Researcher: This site asks a binder to cover exposed hydrophobic side chains while accommodating the charges around them. It belongs to an actinomycete PemK/MazF family toxin of a type II toxin-antitoxin system.

Target: MVRVNPGDVVLLPFPLDSEAEEPYKKRPVLVVGAEGRGPDEALVVVMVTGNPHRYARPRPGDVPLSDWQSVGLARESTVRSRRFWSAESAHVVHRIGAVSDATLETVRDLIVAIVRPSTTVNQAQTNGVG

Starting 72-residue minibinder: RLSRRERIDRFFAAMKSPGRPKLSEEEVRRFFRDSAEDAADRLIRLGFPPEELREYAREVAEEFAEEFLALQ

Folding the sequences together gives this model.
């Protein structure tokens, strides 16, 4: 069992490795949150990609990791906050490292922003109370 | 009704079978939809905004499913 915390980058099985002969391969993901205890602990994770085009030209919700070496990744990598997924702590192969607290906060804020896009028209100044 | 772990394990077991049959579009979409609903419920319990999150999670699940089906 590998201990896992929000902000960790871990290696776990992921079904969308389009480059492999098998549709199932272990890939790095960023842990956004964890729930439960022990072997039943579940994770919400977001995709980490080493695609150089994504690193060079991030799209909305992407967070390029300029500190990828300090995190422990093998190459320039990007967190894709839009691509979140439910995973199992029990499936974690090992912990690669962790992003900064600031990066984790940015990713969480981007998830919020995606689901509640900022509107400057009707709501910005008047939403103070329920 | 299967637990989240049981659903994931069954999906991966089906994909690992030698000479595996292609999963139907319906099976793939259901898997990713169920997984997205689990993720959304978990984010909500962690304090993320609830109603828009579920709808957005379904959109993400459709994107995952489309990518998976394109590779089959």

Modeller: All structures and outcomes here are computed, and no experiment supports them.

Researcher: Binder Ala39, in helix 2, rests against target Phe84 and Ser86. After p.Ala39Arg, how well does it bind?

Modeller: Less well, the prediction says. No reliable pose emerges; arginine may be too long for this spot.

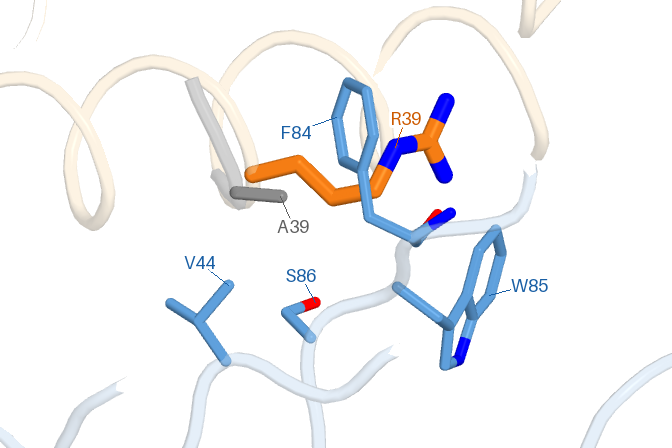
Mutation p.Ala39Arg, old side chain gray and new orange, with target Val44, Phe84, Trp85 and Ser86 in blue. These views use one predicted model apiece and draw its polar contacts as dashes; only those that persist from model to model count as bonds in the text.

Researcher: Binder Ser35, also in helix 2, touches target Trp85. Does p.Ser35Thr push affinity up or down?

Modeller: Neither, as modelled. Threonine touches target Ser86 too, but binder Tyr56 loses its hydrogen bond to target Arg82.

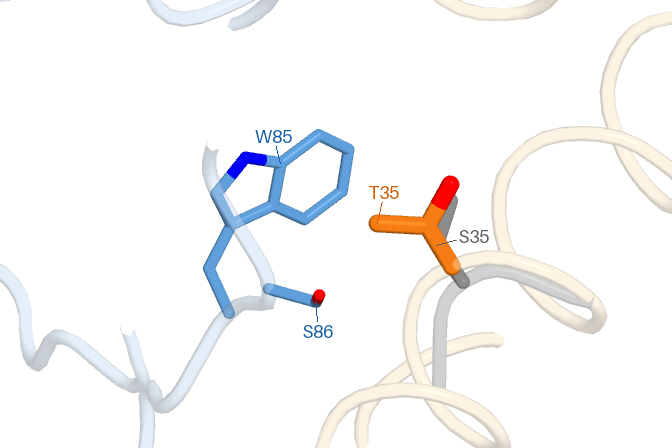
Mutation p.Ser35Thr with target Trp85 and Ser86.

Researcher: Binder loop residue Arg20 has no steady target contact. Does p.Arg20Leu make the binder less sticky?

Modeller: No, predicted binding is similar. Leucine finds no partner either.

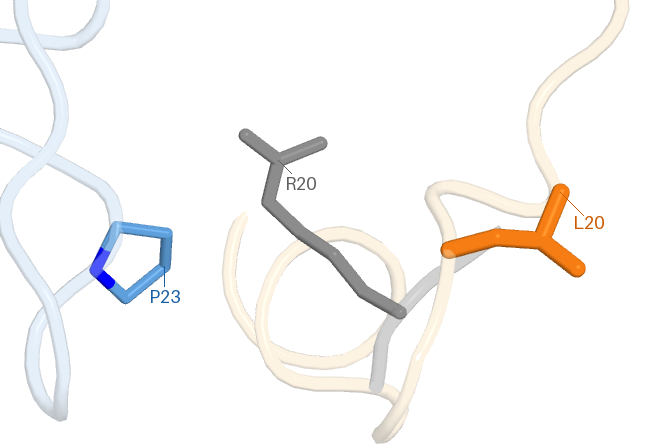
Mutation p.Arg20Leu with target Pro23.

Researcher: Back at binder Ala39, against target Phe84 and Ser86, how does p.Ala39Asp fare?

Modeller: It is predicted to bind about as well. Aspartate gives up target Phe84 but hydrogen-bonds to the Ser86 backbone, which may compensate.

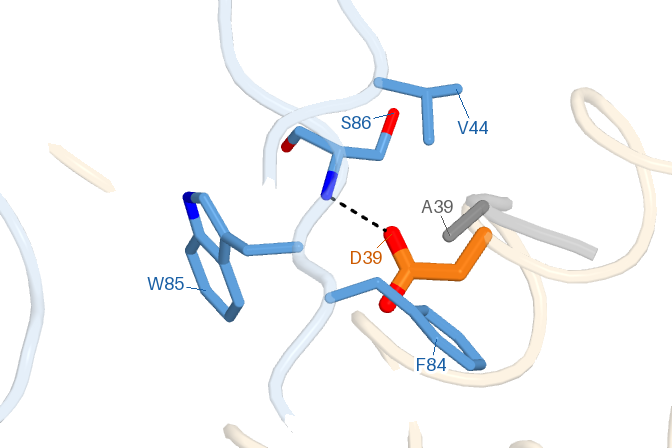
Mutation p.Ala39Asp with target Val44, Phe84, Trp85 and Ser86.

Researcher: The next step is p.Phe12Ala + p.Ala39Gly + p.Phe48Arg + p.Leu53Val. Binder Phe12 in helix 1 covers target Pro13, Pro15 and Tyr24; binder loop residue Phe48 meets target Arg108, Ile111 and Val112; binder Leu53 in helix 3 touches target Val115. Up or down?

Modeller: Predicted affinity goes down, with no dependable pose. Lost hydrophobic packing is plausible, but no single mutation can be blamed.

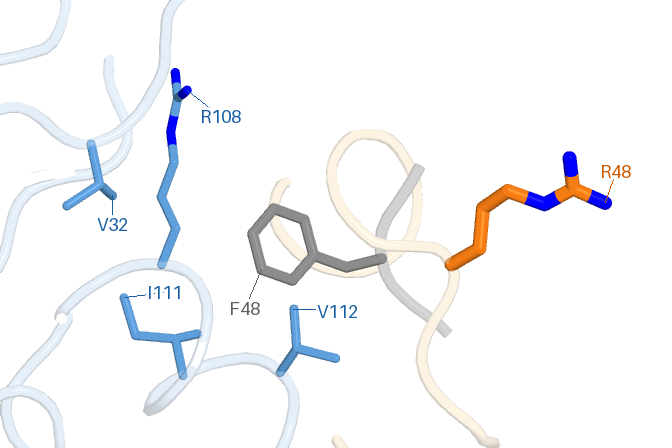
Mutation p.Phe48Arg with target Val32, Arg108, Ile111 and Val112.

Researcher: In helix 3, binder Ala57 touches target Phe84, while binder Glu63 and Glu67 pair with target Arg82 and Arg83. Does p.Phe48Trp + p.Ala57Val + p.Glu63Asp + p.Glu67Asp weaken binding?

Modeller: Yes, as computed, and placement becomes uncertain. Larger hydrophobes might crowd the interface, or shorter acids fall short of the arginines.

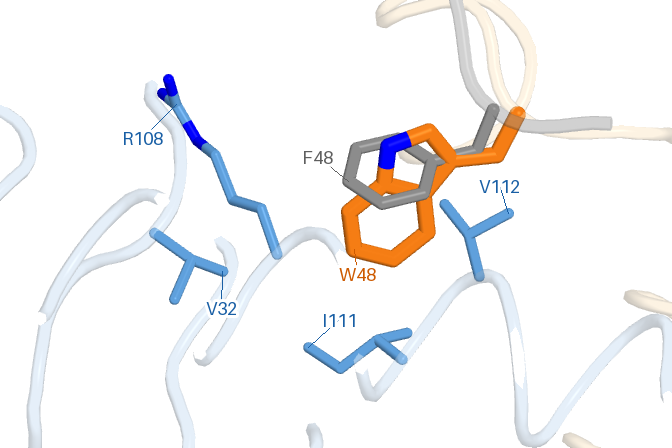
Mutation p.Phe48Trp with target Val32, Arg108, Ile111 and Val112.

Researcher: Further along helix 3, binder Phe64 contacts target Phe14 and Arg83, and binder Phe68 contacts target Leu16. How is binding after p.Ala39Trp + p.Leu53Thr + p.Phe64Ile + p.Phe68Tyr?

Modeller: It is expected to be weaker, with no trustworthy pose. Bulk at binder position 39 is one suspect, though this step cannot isolate it.

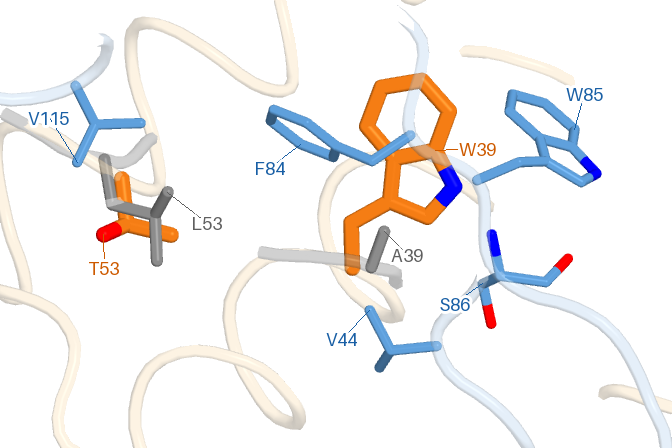
Mutations p.Ala39Trp + p.Leu53Thr with target Val44, Phe84, Trp85, Ser86 and Val115.

Researcher: Binder Lys16, in helix 1, leans on target Tyr24. Which way does p.Lys16Ala move affinity?

Modeller: Neither way, the prediction suggests. The contact disappears, so it probably contributes little.

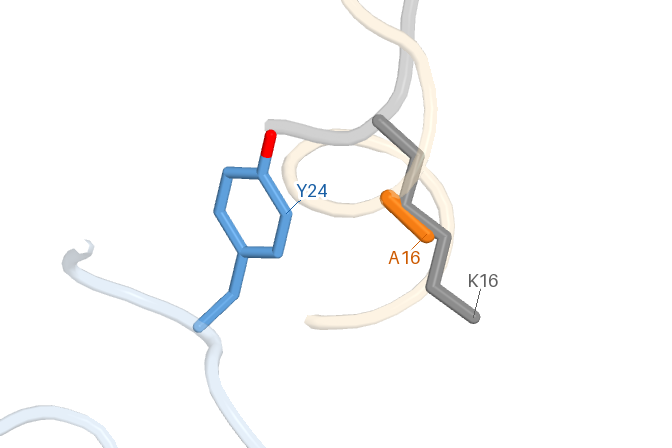
Mutation p.Lys16Ala with target Tyr24.

Researcher: Binder Asp9, in helix 1, hydrogen-bonds to target His91. Is the binder less sticky with p.Asp9Ala + p.Phe12Leu + p.Ala39Gly + p.Glu67Leu?

Modeller: Yes, by prediction, and there is no firm pose to inspect. Two polar contacts are forfeited and glycine may loosen helix 2, but the causes are entangled.

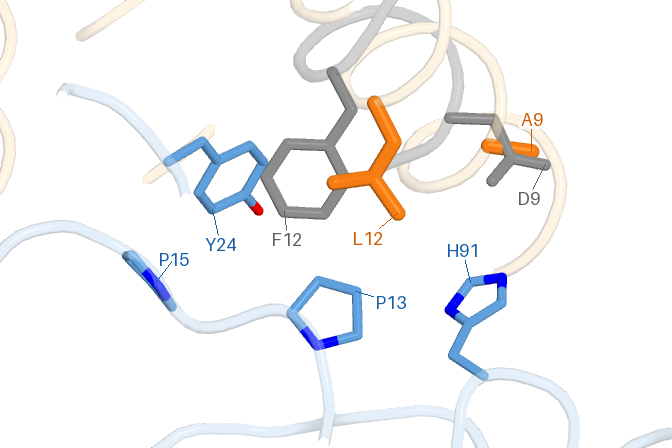
Mutations p.Phe12Leu + p.Asp9Ala with target Pro13, Pro15, Tyr24 and His91.

Researcher: How well does p.Phe68Tyr alone bind, altering the ring against target Leu16?

Modeller: About as well as before, as modelled. Tyrosine keeps that contact, and its hydroxyl seems tolerated.

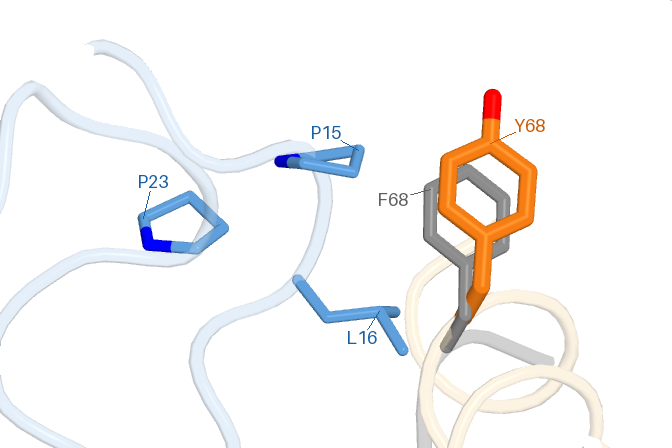
Mutation p.Phe68Tyr with target Pro15, Leu16 and Pro23.

Researcher: Does p.Asp9Leu, replacing the hydrogen-bond partner of target His91, raise or lower affinity?

Modeller: Computed affinity hardly moves. Leucine only grazes that histidine, while binder Asp38 gains a possibly offsetting hydrogen bond to target Ser86. The starting design remains the incumbent.

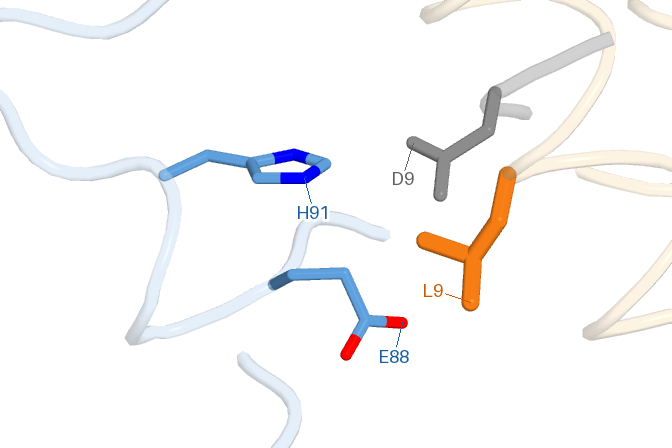
Mutation p.Asp9Leu with target Glu88 and His91.

Researcher: Does p.Ser35Leu, replacing the serine against target Trp85, loosen the grip?

Modeller: No, predicted binding is far stronger, and this becomes the incumbent. Leucine lies against target Trp85, and its backbone hydrogen-bonds to that of target Ser86, which binder Asp38 also engages. Binder Phe31 and Phe32 leave the tryptophan, and binder Asp9 loses its hydrogen bond. Leucine probably covers the indole better than serine or threonine can.

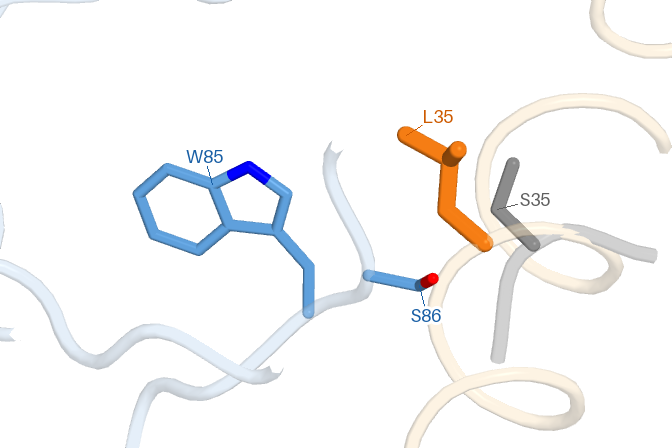
Mutation p.Ser35Leu with target Trp85 and Ser86.

Researcher: Now binder Arg5 pairs with target Asp40 and Glu88, binder Asp9 sits near that like-charged glutamate, and binder Phe12 touches target Pro15. Binder Tyr56, in helix 3, hydrogen-bonds to target Arg82 and contacts target Phe84 and Ile114. How does p.Arg5Lys + p.Asp9Glu + p.Phe12Leu + p.Tyr56Ile bind?

Modeller: Better, according to the prediction, so all four carry forward. Lysine keeps only the bridge to target Glu88, and the new glutamate stays near that acid. Leucine brushes target Pro15 and His91, while isoleucine meets target Val115. Binder Met15 gains target Tyr24, and binder Val60 gains target Arg82. These contacts do not clearly explain the improvement or single out a mutation.

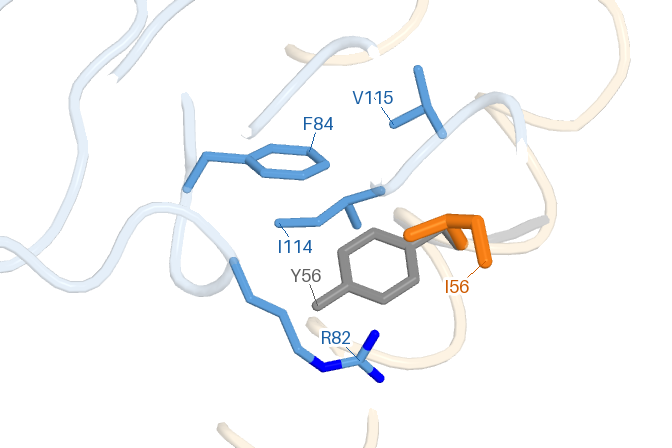
Mutation p.Tyr56Ile with target Arg82, Phe84, Ile114 and Val115.

Researcher: Binder Phe64 now nestles among target Phe14, Arg83 and Trp85. Does p.Phe64Tyr send affinity up or down?

Modeller: Down, as computed, so the incumbent stays. Tyrosine hydrogen-bonds to the target Phe84 backbone but loses Trp85, and binder Leu35 loses its backbone bond. Accommodating the hydroxyl may shift the neighbouring packing.

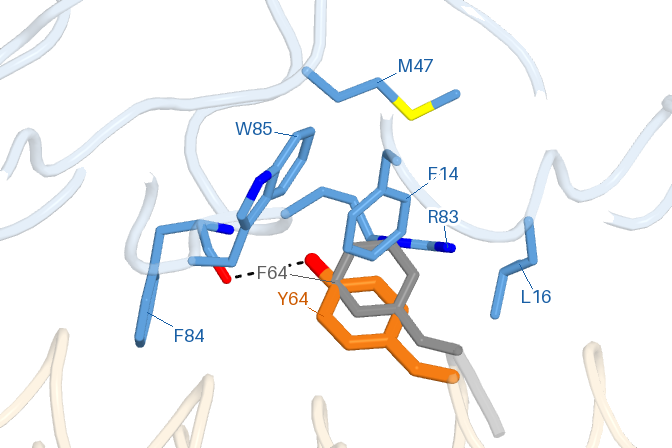
Mutation p.Phe64Tyr with target Phe14, Leu16, Met47, Arg83, Phe84 and Trp85.

Researcher: Binder Leu35 engages target Trp85 and Ser86. Is the p.Leu35His variant less sticky?

Modeller: Yes, far less by prediction, so leucine stays. Histidine touches the tryptophan and hydrogen-bonds to both it and the serine backbone. Those bonds may not repay the cost of burying a polar ring.

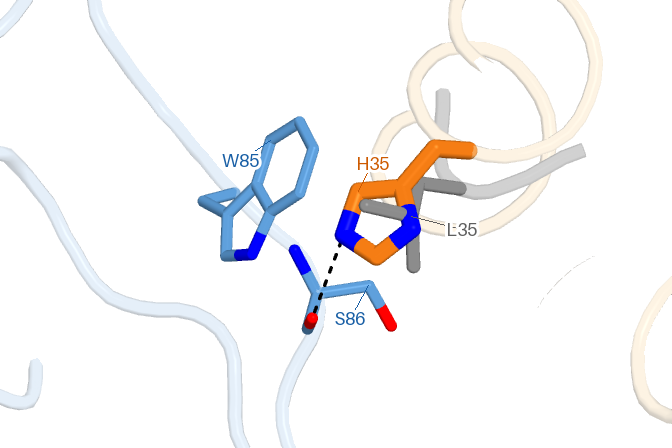
Mutation p.Leu35His with target Trp85 and Ser86.

Researcher: Binder Arg42, in helix 2, forms a salt bridge with target Glu35 and touches target Ala42 and Val44. How well does p.Arg42Ile bind?

Modeller: It is predicted to bind better and becomes the incumbent. Isoleucine contacts target Glu35 and Val44, binder Arg4 gains a bridge to target Glu88, and binder Asp38 releases target Ser86. A compact hydrophobe may suit this patch, especially as binder Arg45 still pairs with target Glu35.

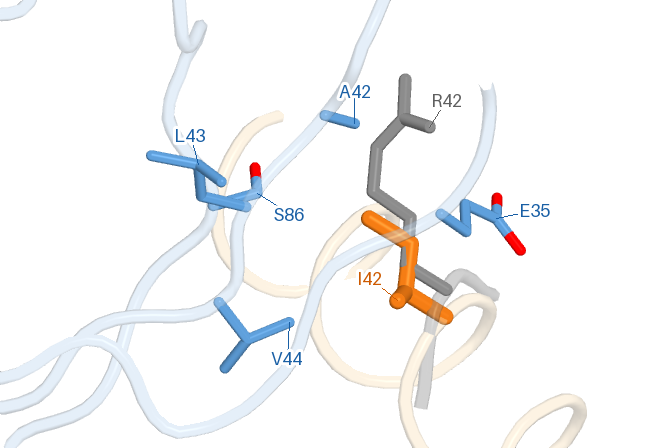
Mutation p.Arg42Ile with target Glu35, Ala42, Leu43, Val44 and Ser86.

Researcher: Which design is best overall?

Modeller: The one carrying p.Arg5Lys + p.Asp9Glu + p.Phe12Leu + p.Ser35Leu + p.Arg42Ile + p.Tyr56Ile. It is predicted to bind far better than the start, with a confidently modelled interface.

Its sequence: RLSRKERIERFLAAMKSPGRPKLSEEEVRRFFRDLAEDAADILIRLGFPPEELREIAREVAEEFAEEFLALQ

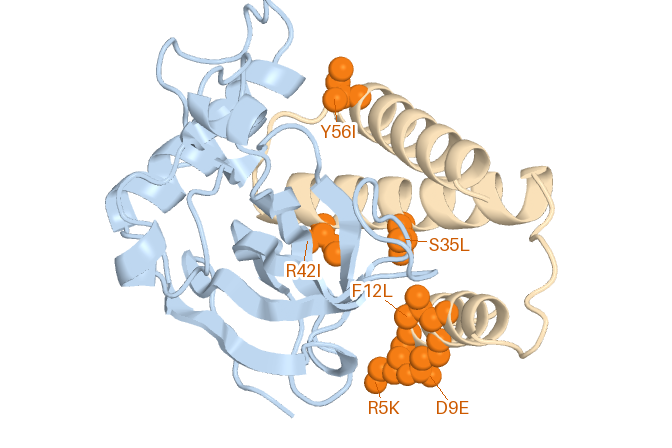
The whole final complex, target pale blue and binder pale orange, with side chains that differ from the start as orange spheres.

Researcher: What does this target want from a binder?

Modeller: The predictions favor aliphatic side chains on binder helix 2: above all leucine at 35, by target Trp85 and Ser86, then isoleucine at 42, against target Val44. Between them, binder position 39 takes alanine or aspartate. Binder position 64 prefers phenylalanine against target Phe14 and Trp85.

The best design also keeps binder Phe48 and Leu53 on the target helix spanning Ile111 to Val115, and binder Glu63 and Glu67 by target Arg82 and Arg83, although these change only in groups. Binder positions 9, 16, 20 and 68 tolerate the single mutations tried.

The predictions disfavor arginine at binder position 39, histidine at 35 and tyrosine at 64. At the latter two, a new hydrogen bond seems a poor exchange for a nonpolar fit.